# A nanobody interface with an ArpU family regulator

The starting design is a nanobody that sits against a mostly helical surface of its target, an ArpU family phage transcriptional regulator from Erysipelotrichales. All structures and binding changes described here are computed predictions, not experimental observations.

Target sequence: MKGTNTLTFKQKQAVVKSLFKQYHRAKLRLYCLENMNYYPQVSTSVIKETKNQYKKSMAERLNSGIEDKDELKSLISSFEMIIKALSHDSQLIIVNEYVEQKENEWWVDYYSRATYYRLKTRALEEFLFYVNVY

Starting nanobody: EVQLVESGGRLVRTGGSLRLSCAASGFISFIRYIGWFRQAPGKEREVVAAIDVDDGSTWHADSVKGRFTISRDNAKNTVYLQMNSLKPEDTAVYYCAAGVSDPRPPKYYAYWGQGTQVTVSS

Folding the sequences together gives this model.
Amino acid sequence: MKGTNTLTFKQKQAVVKSLFKQYHRAKLRLYCLENMNYYPQVSTSVIKETKNQYKKSMAERLNSGIEDKDELKSLISSFEMIIKALSHDSQLIIVNEYVEQKENEWWVDYYSRATYYRLKTRALEEFLFYVNVY
Amino acid sequence: EVQLVESGGRLVRTGGSLRLSCAASGFISFIRYIGWFRQAPGKEREVVAAIDVDDGSTWHADSVKGRFTISRDNAKNTVYLQMNSLKPEDTAVYYCAAGVSDPRPPKYYAYWGQGTQVTVSS
Repeated sequence: MKGTNTLTFKQKQAVVKSLFKQYHRAKLRLYCLENMNYYPQVSTSVIKETKNQYKKSMAERLNSGIEDKDELKSLISSFEMIIKALSHDSQLIIVNEYVEQKENEWWVDYYSRATYYRLKTRALEEFLFYVNVY
Repeated sequence: EVQLVESGGRLVRTGGSLRLSCAASGFISFIRYIGWFRQAPGKEREVVAAIDVDDGSTWHADSVKGRFTISRDNAKNTVYLQMNSLKPEDTAVYYCAAGVSDPRPPKYYAYWGQGTQVTVSS
């Protein structure tokens, strides 16, 4: 939060875009693991329950490189829980632009350009707030 | 990726019944509402009914209340629109949509199906 308050709009966009690139990569990795895996998964999800997972920030989890199926699910779930907690217009912007990656003009029927960029700034700030806290 | 596929639209006579289905795949946990919208030629897309996937509560537009019922089969990720006592005014393309935040405005629905045509003849 303190670090995100000093970022420019362009820097906030770049950070959020990078985070969602990793979100999409995690979803693809999970899909591949679930649809191409014929060997038994080591059932470590029950054993891996640790309090350390509750202390790690999202940024730390993304940087650690995730290969475990249960950790991929947890990371994906964390992103989606954050999205669900955003304010209404922030949810709309984040989902259309970063989850669905819709074309740049998806918003023209709903917002003026000035309103859109003001709301997008708020959306980026809200999302980054939850990423740093959660 | 969320995909919504409508089915069941066809020609029916006034007073008839029809059940539309919406098969959802790639469902993600931040989606809160699945709704049915309709669009008649030359008119704006309007919400017909919506269901809250978290608590199962439903909402129906006044124009269809008592005639249409939205329901969900959680095991199959399928949402239905049961349409009874159909009128020529119900003729439209019906869309299934998945959204966040508010069940009524179309702007809060980020995921849309391709639509299924319902035609009600005299």

Residues are numbered sequentially along each chain, not by an antibody scheme. In the binder's CDR1 loop, Phe30 rests against target Glu80, Ile83, Lys84, Val95 and Val99, while Ile28 and Ser29 also meet target Glu80. Asp54 of CDR2 forms a salt bridge with target Lys84. CDR3 spreads across target His88, Gln91, Leu92 and Val95, reaching the target's loop residues Glu100, Lys102 and Tyr110.

Each variant makes one swap in the binder and is compared with the working design, the best so far.

## CDR3 beside target Gln91

Problem: What comes of changing serine 101 to aspartate in CDR3?

Solution: Predicted binding is about the same, so serine stays. Serine touches target His88 and hydrogen-bonds to Gln91, whereas aspartate forms a salt bridge with target Arg29 in a different pose. The new charge pair belongs to another arrangement and brings no net gain.

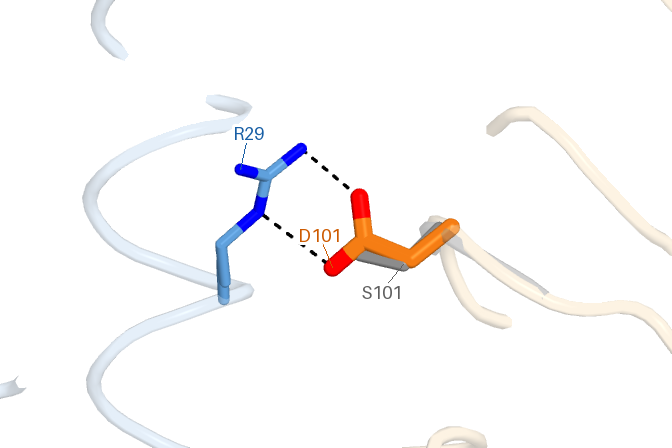
Serine 101 (gray) to aspartate (orange) near target Arg29 (blue), with the old binder laid onto the new pose. Throughout, dashed lines are the polar contacts of just the one model drawn; only those that persist from model to model count as bonds in the text.

## CDR1 and the CDR3 tyrosines

Problem: How does serine 29 to tryptophan fare in CDR1?

Solution: The variant is predicted to bind more weakly. Serine hydrogen-bonds to target Glu80 and, through its backbone, to Lys84. Tryptophan yields no reliable pose, but losing the hydroxyl and adding so much bulk could disturb both bonds.

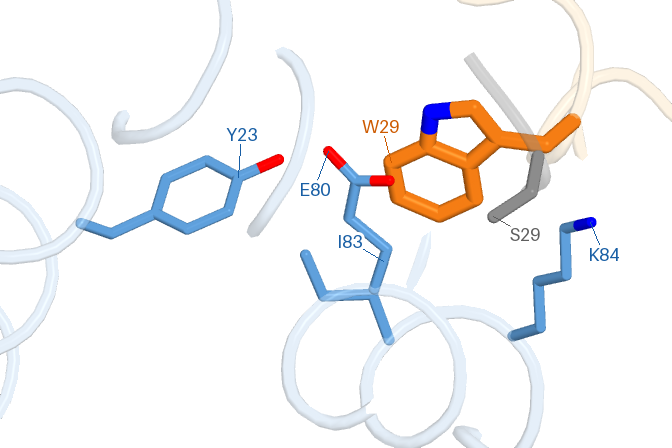
Serine 29 to tryptophan, with target Tyr23, Glu80, Ile83 and Lys84.

Problem: What does tyrosine 111 to threonine do in CDR3?

Solution: Weaker binding is predicted. The binder's tyrosine lies against target Val95 and Glu100 and hydrogen-bonds to the latter. Threonine also has a hydroxyl but is probably too short to do the same job, although its placement is uncertain.

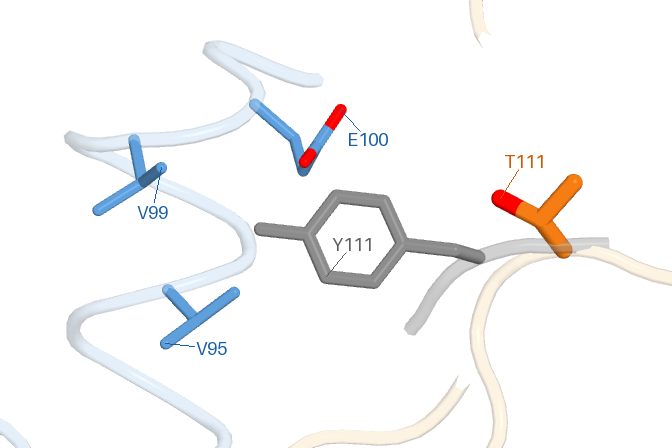
Binder tyrosine 111 to threonine, with target Val95, Val99 and Glu100.

Problem: And tyrosine 108 to threonine, in the same loop?

Solution: This variant is also predicted to bind more weakly. The tyrosine leans on target His88, a contact that a small branched side chain may not supply. No dependable pose is available to check that reading.

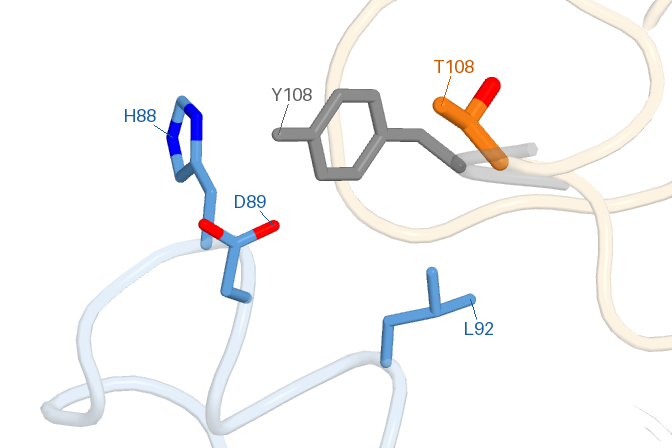
Tyrosine 108 to threonine, with target His88, Asp89 and Leu92.

Problem: What happens on changing the binder's tyrosine 111 to histidine?

Solution: The nanobody is expected to bind more weakly. Histidine keeps a ring and can form hydrogen bonds, but it may not span target Val95 and Glu100 as the longer tyrosine does. Its own contacts are unresolved.

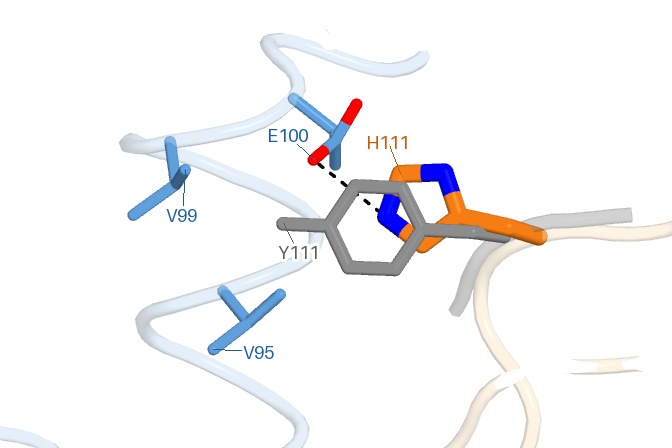
Binder tyrosine 111 to histidine, with target Val95, Val99 and Glu100.

Problem: How does CDR1 respond to phenylalanine 30 to tryptophan?

Solution: Modelled binding weakens. Phenylalanine sits among target Ile83, Val95 and Val99, flanked by Glu80 and Lys84. The variant cannot be placed with confidence, but the larger double ring plausibly fits this hydrophobic patch less well.

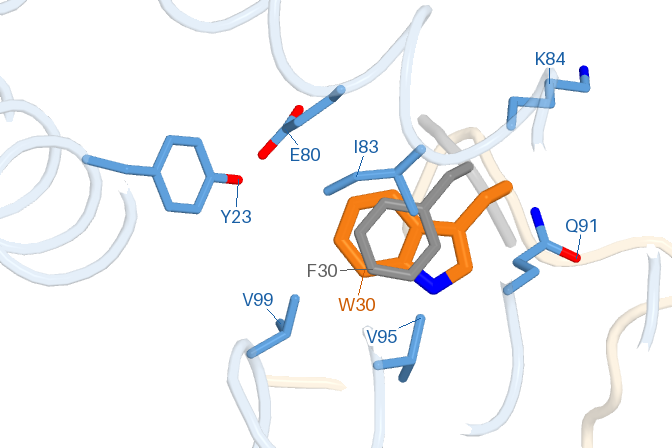
Phenylalanine 30 to tryptophan, with target residues including Ile83, Val95 and Val99.

Problem: What follows from isoleucine 28 to tyrosine, also in CDR1?

Solution: The variant is predicted to bind far more tightly and becomes the working design. Isoleucine only rests against target Glu80. Tyrosine keeps that contact, reaches Val99 and hydrogen-bonds to target Lys27 and Glu100. A ring tipped with a hydroxyl, which can both donate and accept hydrogen bonds, seems well suited to this mixed surface. Elsewhere, binder Ser29 gains a backbone hydrogen bond to target Glu80, and binder Ala110 loses one to target Lys102.

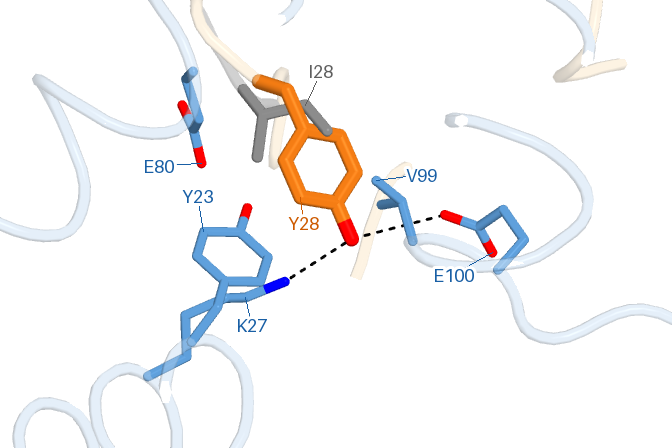
Isoleucine 28 to tyrosine, with target Tyr23, Lys27, Glu80, Val99 and Glu100.

Problem: With binder Tyr28 in place, what does phenylalanine 30 to isoleucine do?

Solution: The prediction is much weaker binding, with no trustworthy pose. Isoleucine is hydrophobic too, but its short, branched shape probably cannot cover target Ile83, Val95 and Val99 as the flat ring does.

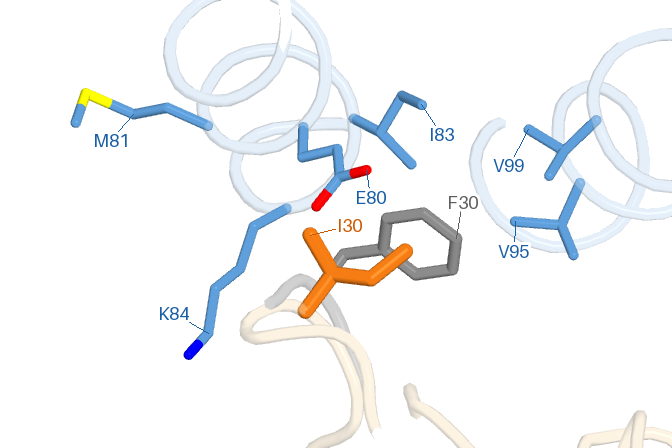
Phenylalanine 30 to isoleucine, laid onto the earlier pose near target Ile83, Val95 and Val99.

## CDR3 along target His88 to Leu92

Problem: What is the effect of tyrosine 108 to histidine?

Solution: This variant is predicted to bind more weakly. In the working design, binder Tyr108 now lies against target His88 and Leu92 and hydrogen-bonds to Asp89. Histidine only grazes the first two and lacks the bond, which suggests too little reach.

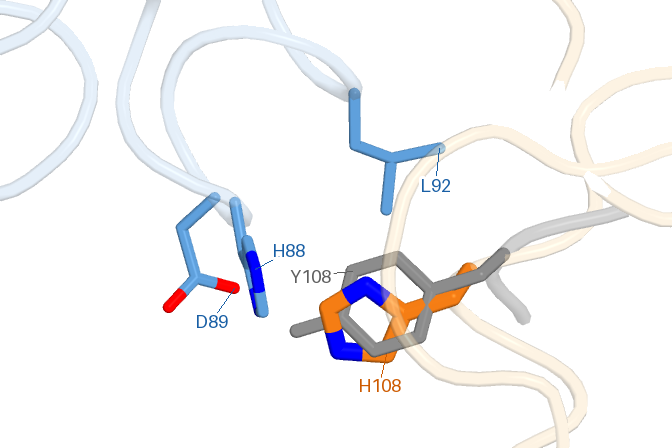
Tyrosine 108 to histidine, with target His88, Asp89 and Leu92.

Problem: How does tyrosine 108 to threonine fare now that the binder carries Tyr28?

Solution: Once again, predicted binding is weaker. Threonine merely brushes target Leu92, giving up His88 and Asp89. Hydrogen bonds also disappear between binder Tyr28 and target Glu100 and between binder Ser101 and target Gln91, so Tyr108 may help seat the wider interface.

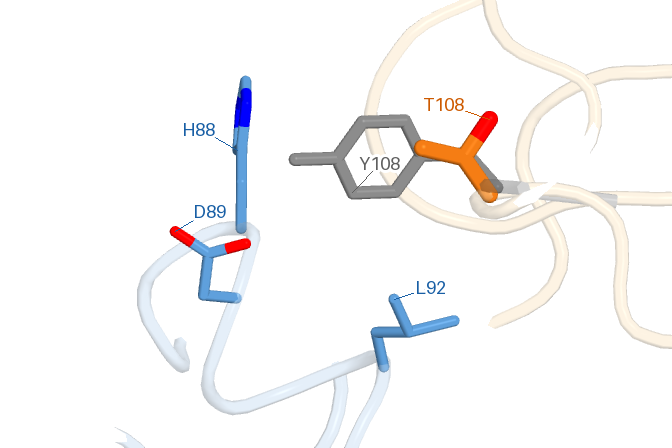
Tyrosine 108 to threonine, beside target His88, Asp89 and Leu92.

Problem: What about serine 101 to glycine?

Solution: The nanobody is predicted to bind more tightly, and the swap joins Tyr28 in the working design. Serine's contact with target His88 goes, and the hydrogen bond to target Gln91 is now made through the backbone. Contacts alone do not explain the gain, though glycine may let the loop settle with less strain.

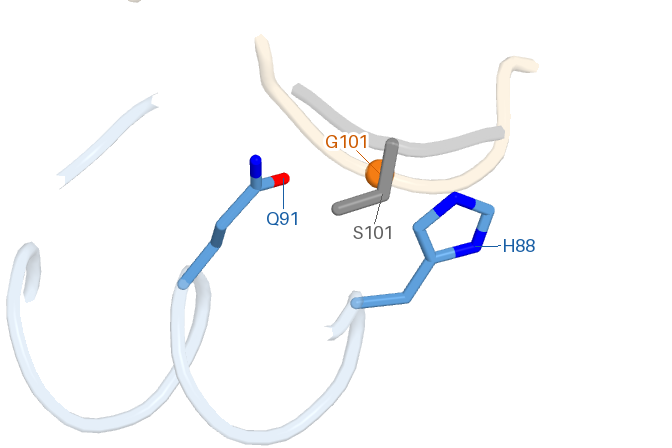
Serine 101 to glycine, with target His88 and Gln91.

Problem: From there, what does glycine 101 to aspartate bring?

Solution: Far weaker binding is predicted, so glycine stays. A charged side chain may disrupt the backbone's approach to target Gln91, although the pose is uncertain. Aspartate earlier matched serine, but in a different pose and without binder Tyr28, so its effect appears to depend on context.

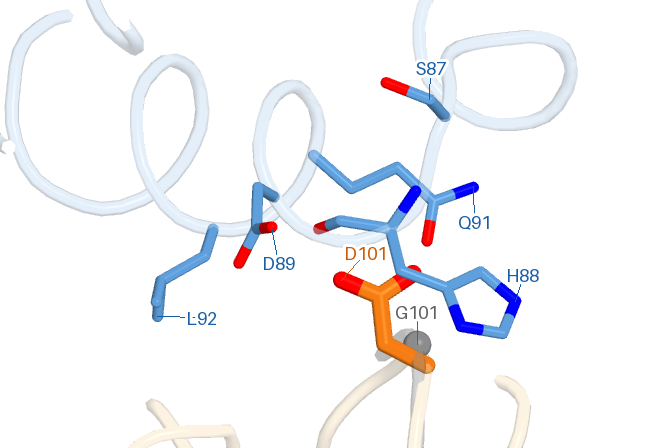
Glycine 101 to aspartate, laid onto the earlier pose near target His88, Asp89 and Gln91.

## The surface around target Leu92 and Val95

Problem: Back in CDR1, what comes of phenylalanine 30 to histidine?

Solution: The variant is expected to bind much more weakly, and it has no convincing pose. A smaller, polar ring is probably a poor partner for target Ile83, Val95 and Val99. Together with tryptophan and isoleucine, it suggests that size, shape and hydrophobicity all matter here.

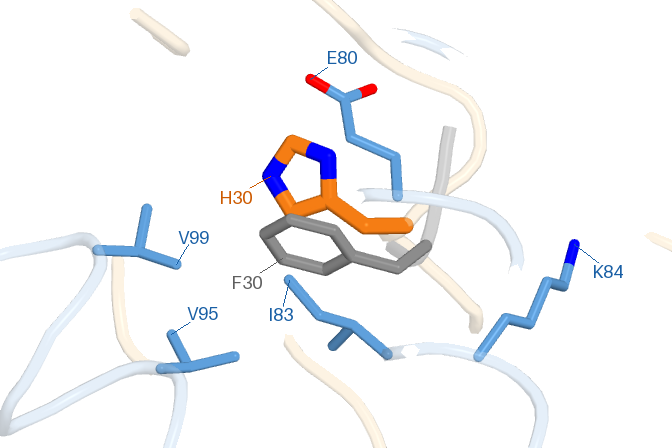
Phenylalanine 30 to histidine, laid onto the earlier pose near target Ile83, Val95 and Val99.

Problem: How does lysine 107 to leucine work out in CDR3?

Solution: It is predicted to make the nanobody bind far more weakly. Lysine lies against target Leu92 and Tyr110. Leucine keeps both and adds target Trp106 and Tyr111, so the contacts do not account for the loss. The positive charge may matter near acidic target residues such as Asp89.

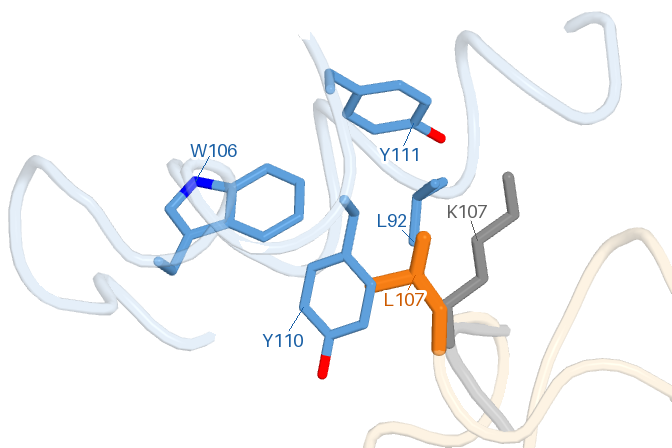
Lysine 107 to leucine, with the target's Leu92, Trp106, Tyr110 and Tyr111.

Problem: What results from changing the binder's tyrosine 111 to phenylalanine?

Solution: Computed binding is much weaker, and the pose becomes unreliable. The swap removes only the hydroxyl, which hydrogen-bonds to target Glu100. Since threonine and histidine also fall short, the position seems to need a polar tip held at tyrosine's length.

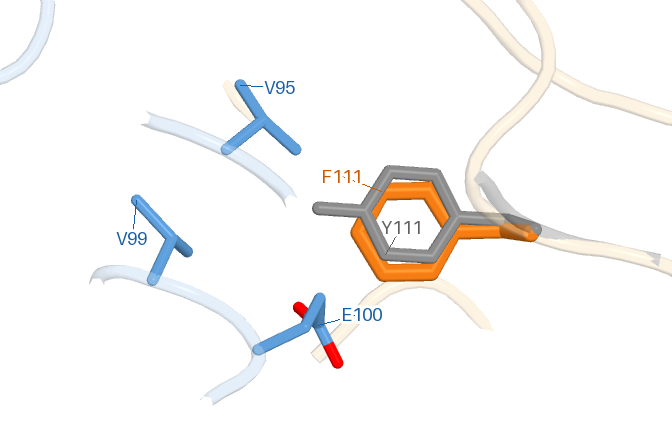
Binder tyrosine 111 to phenylalanine, laid onto the earlier pose near target Val95, Val99 and Glu100.

Problem: Next door in CDR3, what does alanine 110 to valine do?

Solution: The variant is predicted to bind more tightly and becomes the working design. Alanine only skims target Val95, Asn96 and Lys102, whereas valine sits against Val95, probably filling a small gap with nonpolar surface. Binder Lys107 also gains a salt bridge with target Asp89, which may contribute.

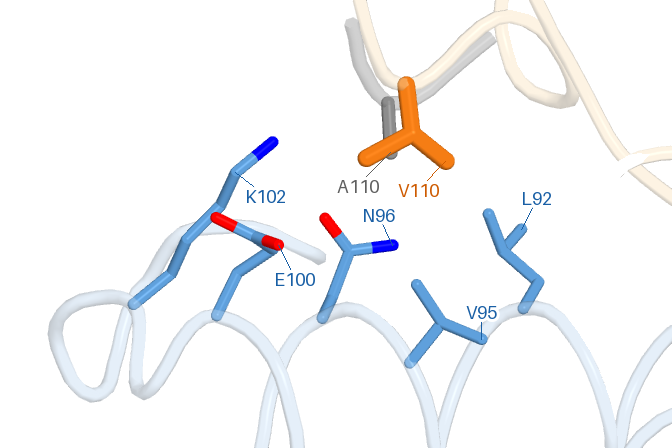
Alanine 110 to valine, with target Leu92, Val95, Asn96, Glu100 and Lys102.

## The whole interface

The best design of the series combines isoleucine 28 to tyrosine, serine 101 to glycine and alanine 110 to valine. It is predicted to bind far more tightly than the starting nanobody, and its interface is modelled with confidence.

Final nanobody: EVQLVESGGRLVRTGGSLRLSCAASGFYSFIRYIGWFRQAPGKEREVVAAIDVDDGSTWHADSVKGRFTISRDNAKNTVYLQMNSLKPEDTAVYYCAAGVGDPRPPKYYVYWGQGTQVTVSS

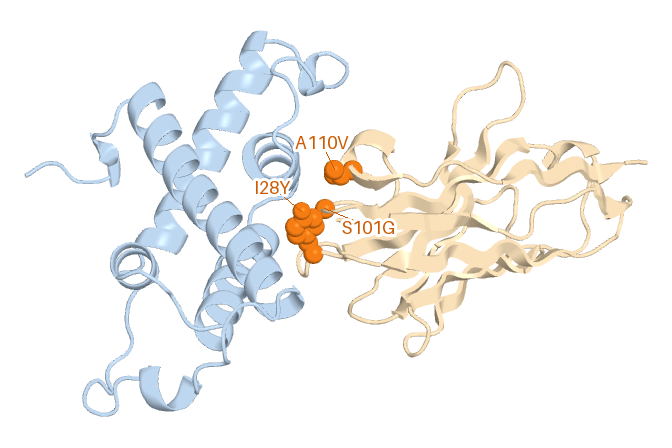
The final complex, with the target pale blue, the binder pale orange and the side chains that differ from the start as orange spheres.

In CDR1, the predictions favor phenylalanine at position 30 on the target's Ile83, Val95 and Val99 patch, and tyrosine at 28 to link target Lys27 and Glu100. Between them, a small polar serine bonds to target Glu80 and Lys84. Binder Asp54 keeps its salt bridge to target Lys84, though no variant tests it.

In CDR3, they favor glycine at 101 beside target Gln91, a positively charged lysine at 107 near target Asp89, and a compact hydrophobic valine at 110 against target Val95. Tyrosines at binder positions 108 and 111 supply both packing and hydrogen bonds to target Asp89 and Glu100, respectively.

The predictions argue against tryptophan at binder positions 29 and 30, a branched or polar substitute for Phe30, aspartate in place of Gly101, leucine in place of Lys107, shortening Tyr108 or Tyr111, and removing the hydroxyl of Tyr111.